# Reading the interface of a minibinder for a Lin0512 family protein

The target is a Lin0512 family protein, or possibly one domain of it. Its binding site combines a helix face, strands and neighbouring loops.

Target sequence: MKQVMFVELGMGVDLHGQDVTKAAVRAVRNAIERNSMPGMRALVDGDTGRMQVRVHLAVPADADRLDHEAVKAVFPYGAVSIQVTSGGMLAPSGIFLADKNDRNEQIYVVNAAVEVGI

The binder is an 82-residue miniprotein that meets this site mainly through two helices.

Starting sequence: MSDELALQLLKLMQGFLILAQRKFAAGLPANVDILKDGRAQPQEAIDILEAEKNPNQDILEGHRRVYRGWEVLIAKAKKRNQ

Modelled complex:
Amino acid sequence: MKQVMFVELGMGVDLHGQDVTKAAVRAVRNAIERNSMPGMRALVDGDTGRMQVRVHLAVPADADRLDHEAVKAVFPYGAVSIQVTSGGMLAPSGIFLADKNDRNEQIYVVNAAVEVGI
Amino acid sequence: MSDELALQLLKLMQGFLILAQRKFAAGLPANVDILKDGRAQPQEAIDILEAEKNPNQDILEGHRRVYRGWEVLIAKAKKRNQ
């Protein structure tokens, strides 16, 4: 990426079921909700293939189970890359709901930083 | 879940709803499936709180209000998308 045009921060949670992908998808959606991708399309003169999207995810657990394609699918266009680091939070709910597919009592909190540029 | 955590989640859930409401009011596209995932978040919190022996009723009602806010927004989005 030669030039970063926007940086947005986001947070996503999965309260039970310990689904790191669901929390990550929610985090990146939260990050891009504050900014419009159409302005970026105008800047690249309609050639959305010139857009670069770098997604930084801080995940608290199960990084090896993260579905990168599900995260990339949040973005309608651009060349999307994902970098995953240790971060976010495990927050104890104190409640185990077997009928909600819980594996433990942890709430997953994922942080996202989304860089958009050319 | 502690009252502190449940309150922080409530504040977070309120913020997500407010952002979605602002985007809808601005005429931006409203994908109903994405809005339903927004609604799922307060429902997930309600599920945890309802399983507790003695949950903070004000916080639980707060999440229920956020859930109903998503219901209203989904209904508006379905109508506008027709």

All structures and binding effects described here are computed rather than measured. Each variant is built on the running best, initially the starting design, and compared with it.

## The two contact helices

Briefly: what do K to H at position 23 and E to M at position 44 do to binding?

Result: They greatly impair predicted binding. In the running best, K23 on helix 1 rests against target E33. E44 on helix 2 forms a salt bridge with target R26 and a hydrogen bond to the backbone of target L15. Methionine cannot replace those polar links, a plausible cost, but the variant has no reliable pose and neither swap is tested alone.

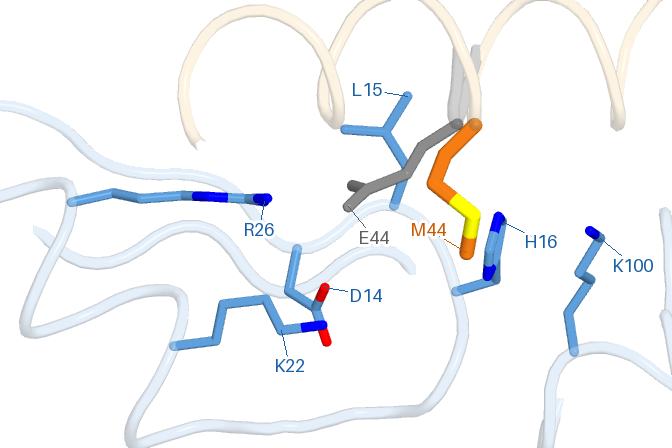
E to M at position 44, overlaid on the earlier pose, with the old side chain gray, the new one orange and target residues, including L15 and R26, blue. Each close-up shows one of several predicted models, with close polar atoms joined by dashes; some don't hold up in repeat predictions, and the text doesn't count them.

For the variant with I to P at position 48, in which direction, if any, does binding move?

Result: Downward: predicted binding deteriorates sharply. Binder I48 nestles among target L15, H16, S93 and I95, whereas the variant cannot be placed with confidence. Proline probably both removes this packing and distorts helix 2.

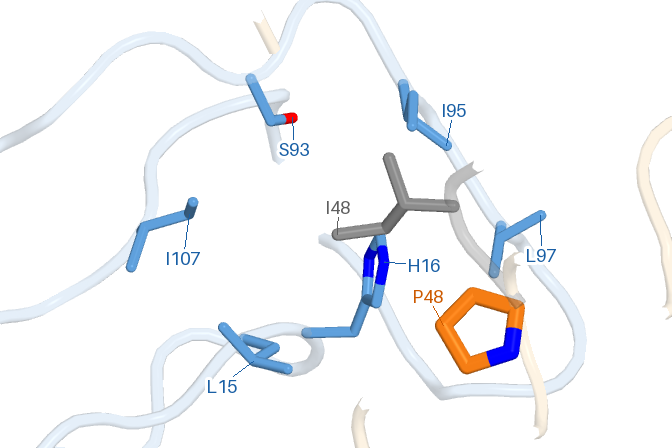
I to P at position 48, near target L15, H16, S93 and I95.

True or false: L to H at position 12 with F to I at position 16 changes binding very little.

Result: False; predicted binding improves greatly, and both swaps enter the running best. On helix 1, H12 keeps leucine's packing against target M11 and adds a hydrogen bond to its backbone. Binder F16 lies against target N30, while the smaller I16 only grazes target N30 and E33. Elsewhere, binder L9 and L19 gain packing, and a hydrogen bond to target H16 is gained by binder E44 and lost by D47. The new bond at position 12 or reduced bulk at 16 may help the helix settle.

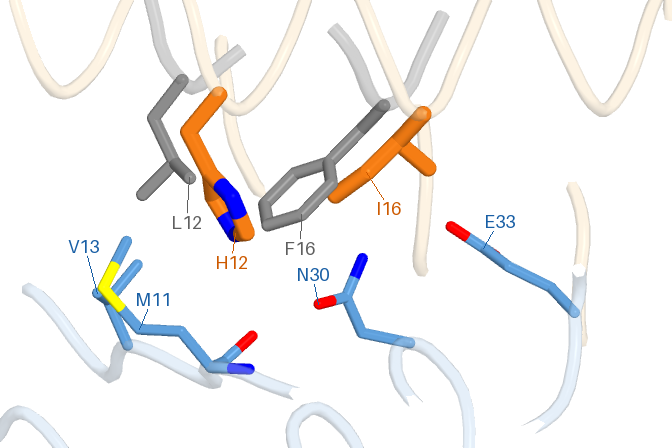
L to H at position 12 and F to I at position 16, near target M11, V13, N30 and E33.

## Helix 2, the target's arginines and nearby loops

Would the variant with D to L at position 37 and A to L at position 40 bind less well than the running best?

Result: Yes, far less well in the prediction. Binder D37 forms salt bridges with target R26 and R29, while L37 merely brushes R29. Position 40 hardly reaches target R26 with either side chain. Binder H12 and E44 also each lose a hydrogen bond. Removing an acid beside two arginines is the likeliest cause, though the swaps are not separated.

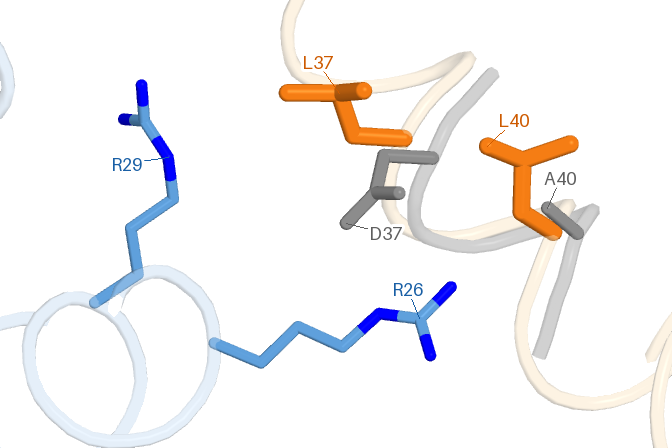
D to L at position 37 and A to L at position 40, near target R26 and R29.

How does E to Y at position 44 alter the way the binder recognises the target?

Result: Predicted recognition worsens greatly, leaving no dependable pose. Glutamate links target L15, H16 and R26, despite the like charge of nearby target D14. Tyrosine is bulky and neutral, so it probably cannot maintain that network.

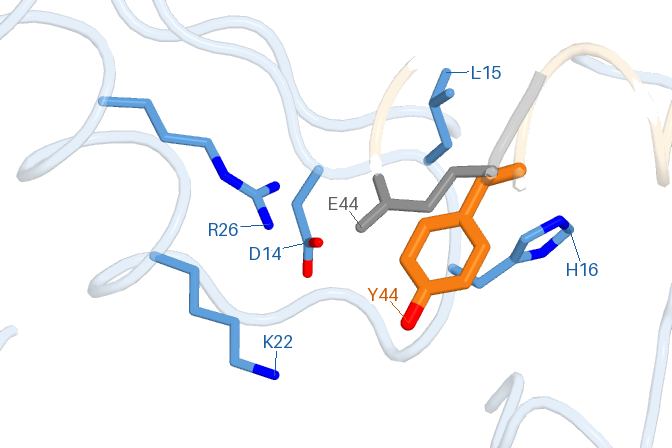
E to Y at position 44, near target D14, L15, H16 and R26.

How would L to V at position 9 with I to E at position 48 change the interaction?

Result: It is predicted to weaken severely. Binder L9 contacts target V13, and I48 lies against target L15 and I95; the new contacts are uncertain. A charge among those hydrophobic side chains could be costly, but this pair alone cannot assign blame.

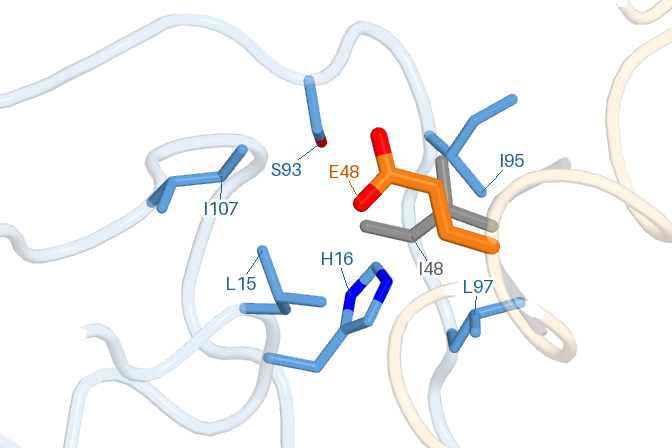
I to E at position 48, near target L15, H16 and I95.

## Helix 1 and its surroundings

Briefly: what do M to K at position 1 and L to W at position 19 do to binding?

Result: They greatly impair modelled binding. Binder M1 packs against target S93 and shares a backbone hydrogen bond with it, whereas K1 makes no lasting contact. W19 touches target E33 and R34, as leucine does. Binder L5 and M13 also lose packing, suggesting that the start of the chain loosens, though either swap could be responsible.

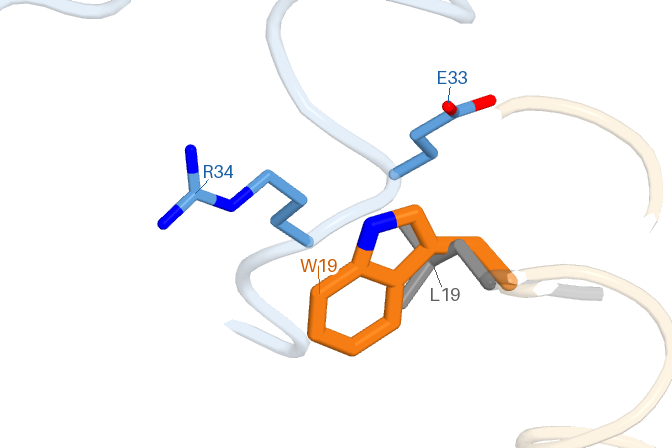
L to W at position 19, near target E33 and R34.

For the variant with M to F at position 13, in which direction, if any, does binding move?

Result: Upward: predicted binding improves, and F13 joins the running best. The side chain's packing partner shifts from target L15 to V13. A rigid aromatic ring may cover this hydrophobic strand surface better than flexible methionine.

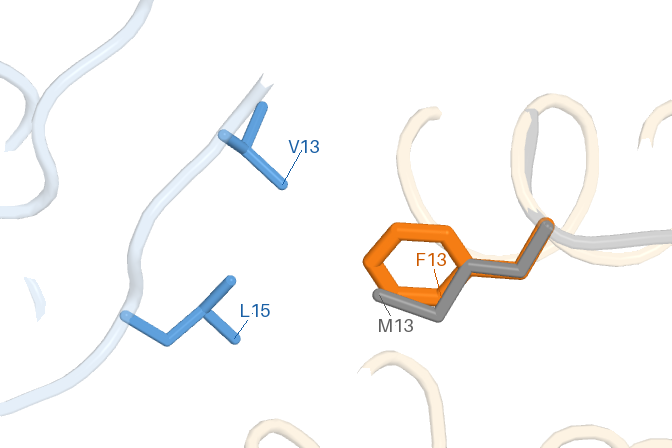
M to F at position 13, near target V13 and L15.

True or false: compared with the running best, L to V at position 9 changes binding very little.

Result: True, as modelled, so L9 stays. Binder positions 9 and 13 both shift from target V13 to L15, apparently trading one hydrophobic contact for another. This tolerance points to E48 as the problem in the earlier pair, although that variant lacks F13.

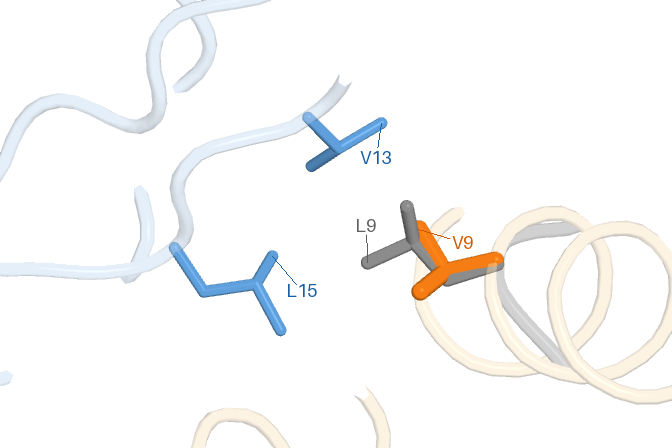
L to V at position 9, near target V13 and L15.

Would the variant with L to K at position 19 and I to S at position 34 bind less well?

Result: No, it is expected to bind about as well, and the running best stands. K19 gives up packing against target E33 and R34 and sits near the latter's like charge. S34 retains little of isoleucine's contact with target R29. These contacts may matter little, or new packing of binder D37 against target R26 may compensate.

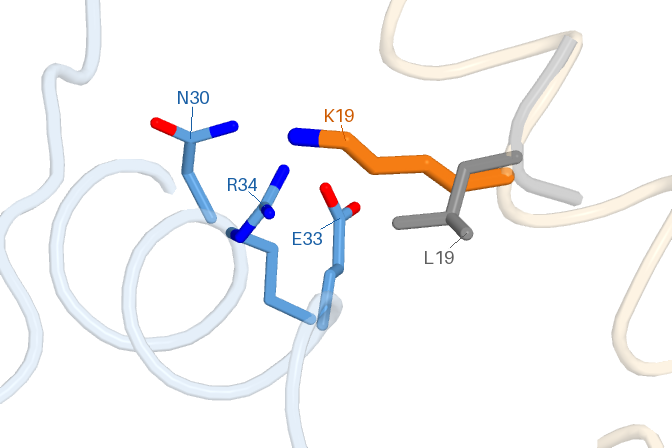
L to K at position 19, near target N30, E33 and R34.

## The target's strands and adjoining loops

How do L to W at position 5 and Q to W at position 41 alter recognition?

Result: Computed recognition worsens greatly. Binder L5 skims target A91, P92 and I107, and Q41 leans on target R26. Either large ring might crowd the interface, but without a trustworthy pose the cause stays open.

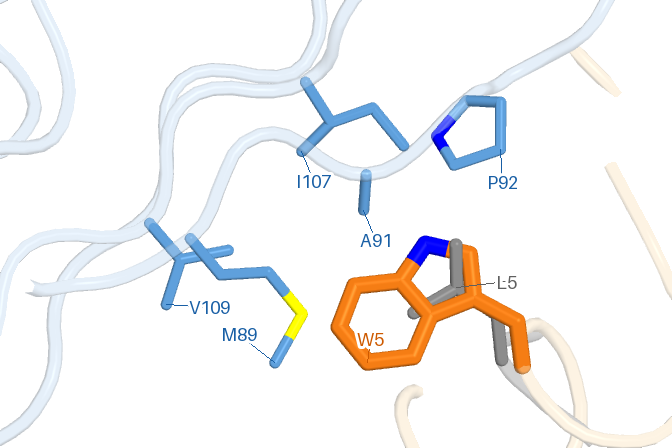
L to W at position 5, near target A91, P92 and I107.

How would E to V at position 44 change the interaction?

Result: It would weaken it greatly, by prediction. Valine still touches target L15 and H16, but the hydrogen bonds to them and the salt bridge to target R26 vanish. Binder I48 also loses some packing. Hydrophobic contact alone seems insufficient at position 44.

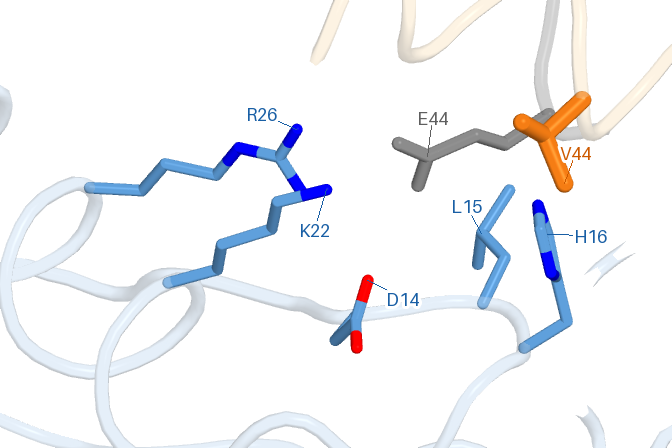
E to V at position 44, near target L15, H16 and R26.

Briefly: what do H to Y at position 12 and I to M at position 48 do to binding?

Result: They severely impair predicted binding. Y12 preserves the packing and hydrogen bond with target M11, while M48 exchanges target S93 for I107. Binder E44 loses its bond to the target L15 backbone, and A51 leaves target I95. Helix 2 may sit less well, but the largely retained contacts do not clearly explain so big a drop.

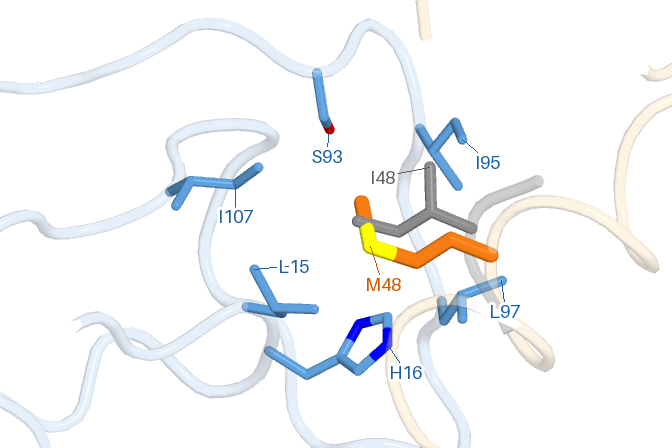
I to M at position 48, near target S93, I95 and I107.

## Along the target's helix

For the variant with Q to I at position 41 and E to M at position 44, in which direction, if any, does binding move?

Result: Downward: computed binding deteriorates steeply, with no credible pose. Both original residues contact target R26, and both replacements are nonpolar. Losing E44 could be enough, judging by the single swaps there, so the effect of I41 is unknown.

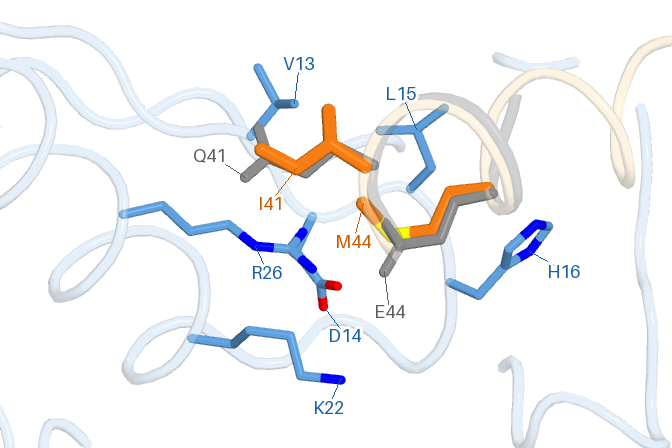
Q to I at position 41 and E to M at position 44, overlaid on the earlier pose near target L15, H16 and R26.

True or false: L to T at position 19 with L to E at position 28 changes binding very little.

Result: False; predicted binding improves, and both swaps carry forward. T19 keeps contact with target E33 but leaves R34. In a binder loop, E28 lightly touches target S36, where leucine has no stable contact. Polar side chains may suit this edge, though these small contact changes do not establish a cause.

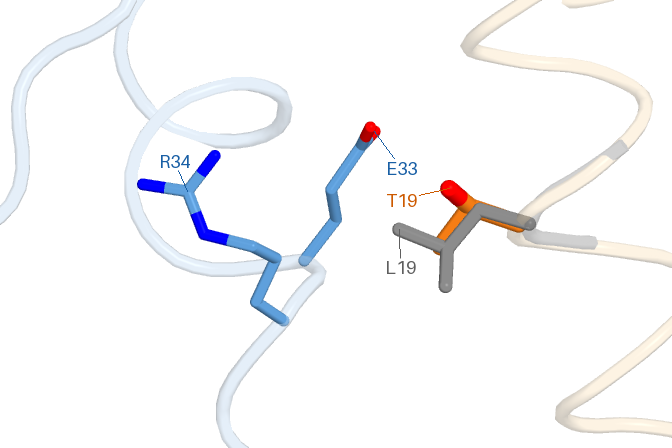
L to T at position 19, near target E33 and R34.

Would the variant with L to R at position 5 and E to L at position 44 bind less well?

Result: Yes, it is predicted to bind far less well, and its placement is uncertain. Leucine cannot reproduce glutamate's salt bridge with target R26, consistent with the other swaps at position 44. Arginine may add a penalty near target A91, P92 and I107, the nonpolar patch that L5 grazes.

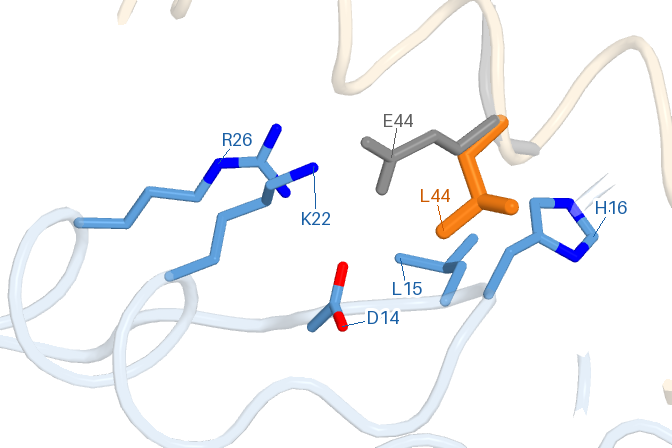
E to L at position 44, overlaid on the earlier pose near target L15, H16 and R26.

How do T to K at position 19 and I to Y at position 34 alter recognition?

Result: Predicted recognition is essentially unchanged, and neither swap is kept. K19 adds a salt bridge with target E33 but approaches the positive target R34, effects that may cancel. Y34 rests against target R29, as isoleucine does.

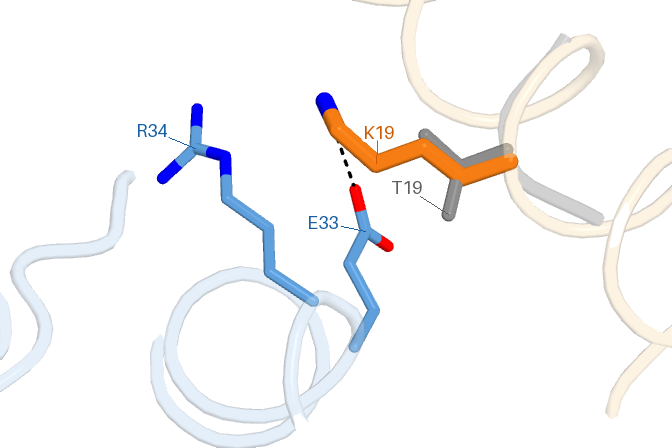
T to K at position 19, near target E33 and R34.

## The whole interface

The best design overall carries H12, F13, I16, T19 and E28. It is predicted to bind far better than the start, with a confidently modelled interface.

Final sequence: MSDELALQLLKHFQGILITAQRKFAAGEPANVDILKDGRAQPQEAIDILEAEKNPNQDILEGHRRVYRGWEVLIAKAKKRNQ

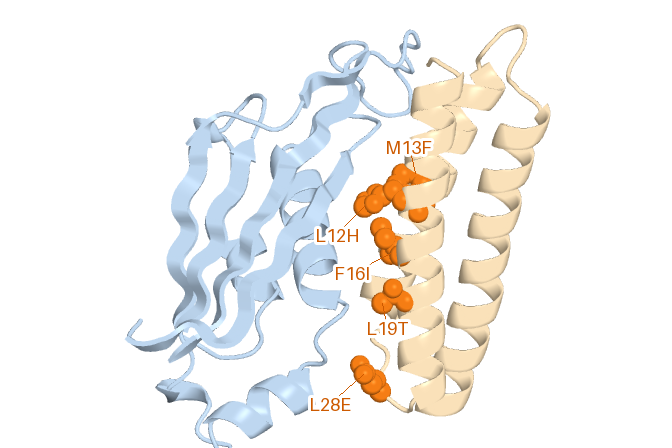
The final complex, with the target pale blue, the binder pale orange and side chains that differ from the start as orange spheres.

On binder helix 2, the predictions favor glutamate at 44 to link target R26 with the backbone at L15 and H16, and isoleucine at 48 to pack between target L15 and I95. Aspartate at 37, facing the arginines, also appears valuable. On helix 1, they favor phenylalanine at 13 against target V13, and histidine at 12, bonded to target M11, together with isoleucine at 16. Threonine at 19 and glutamate at 28 are favored as a pair. Position 9 accepts leucine or valine, and position 34 seems tolerant.

The predictions argue against nonpolar or aromatic replacements at 44 and proline at 48. Paired swaps also suggest avoiding a charge at 48, loss of the acid at 37, and disturbance of the contact between binder M1 and target S93.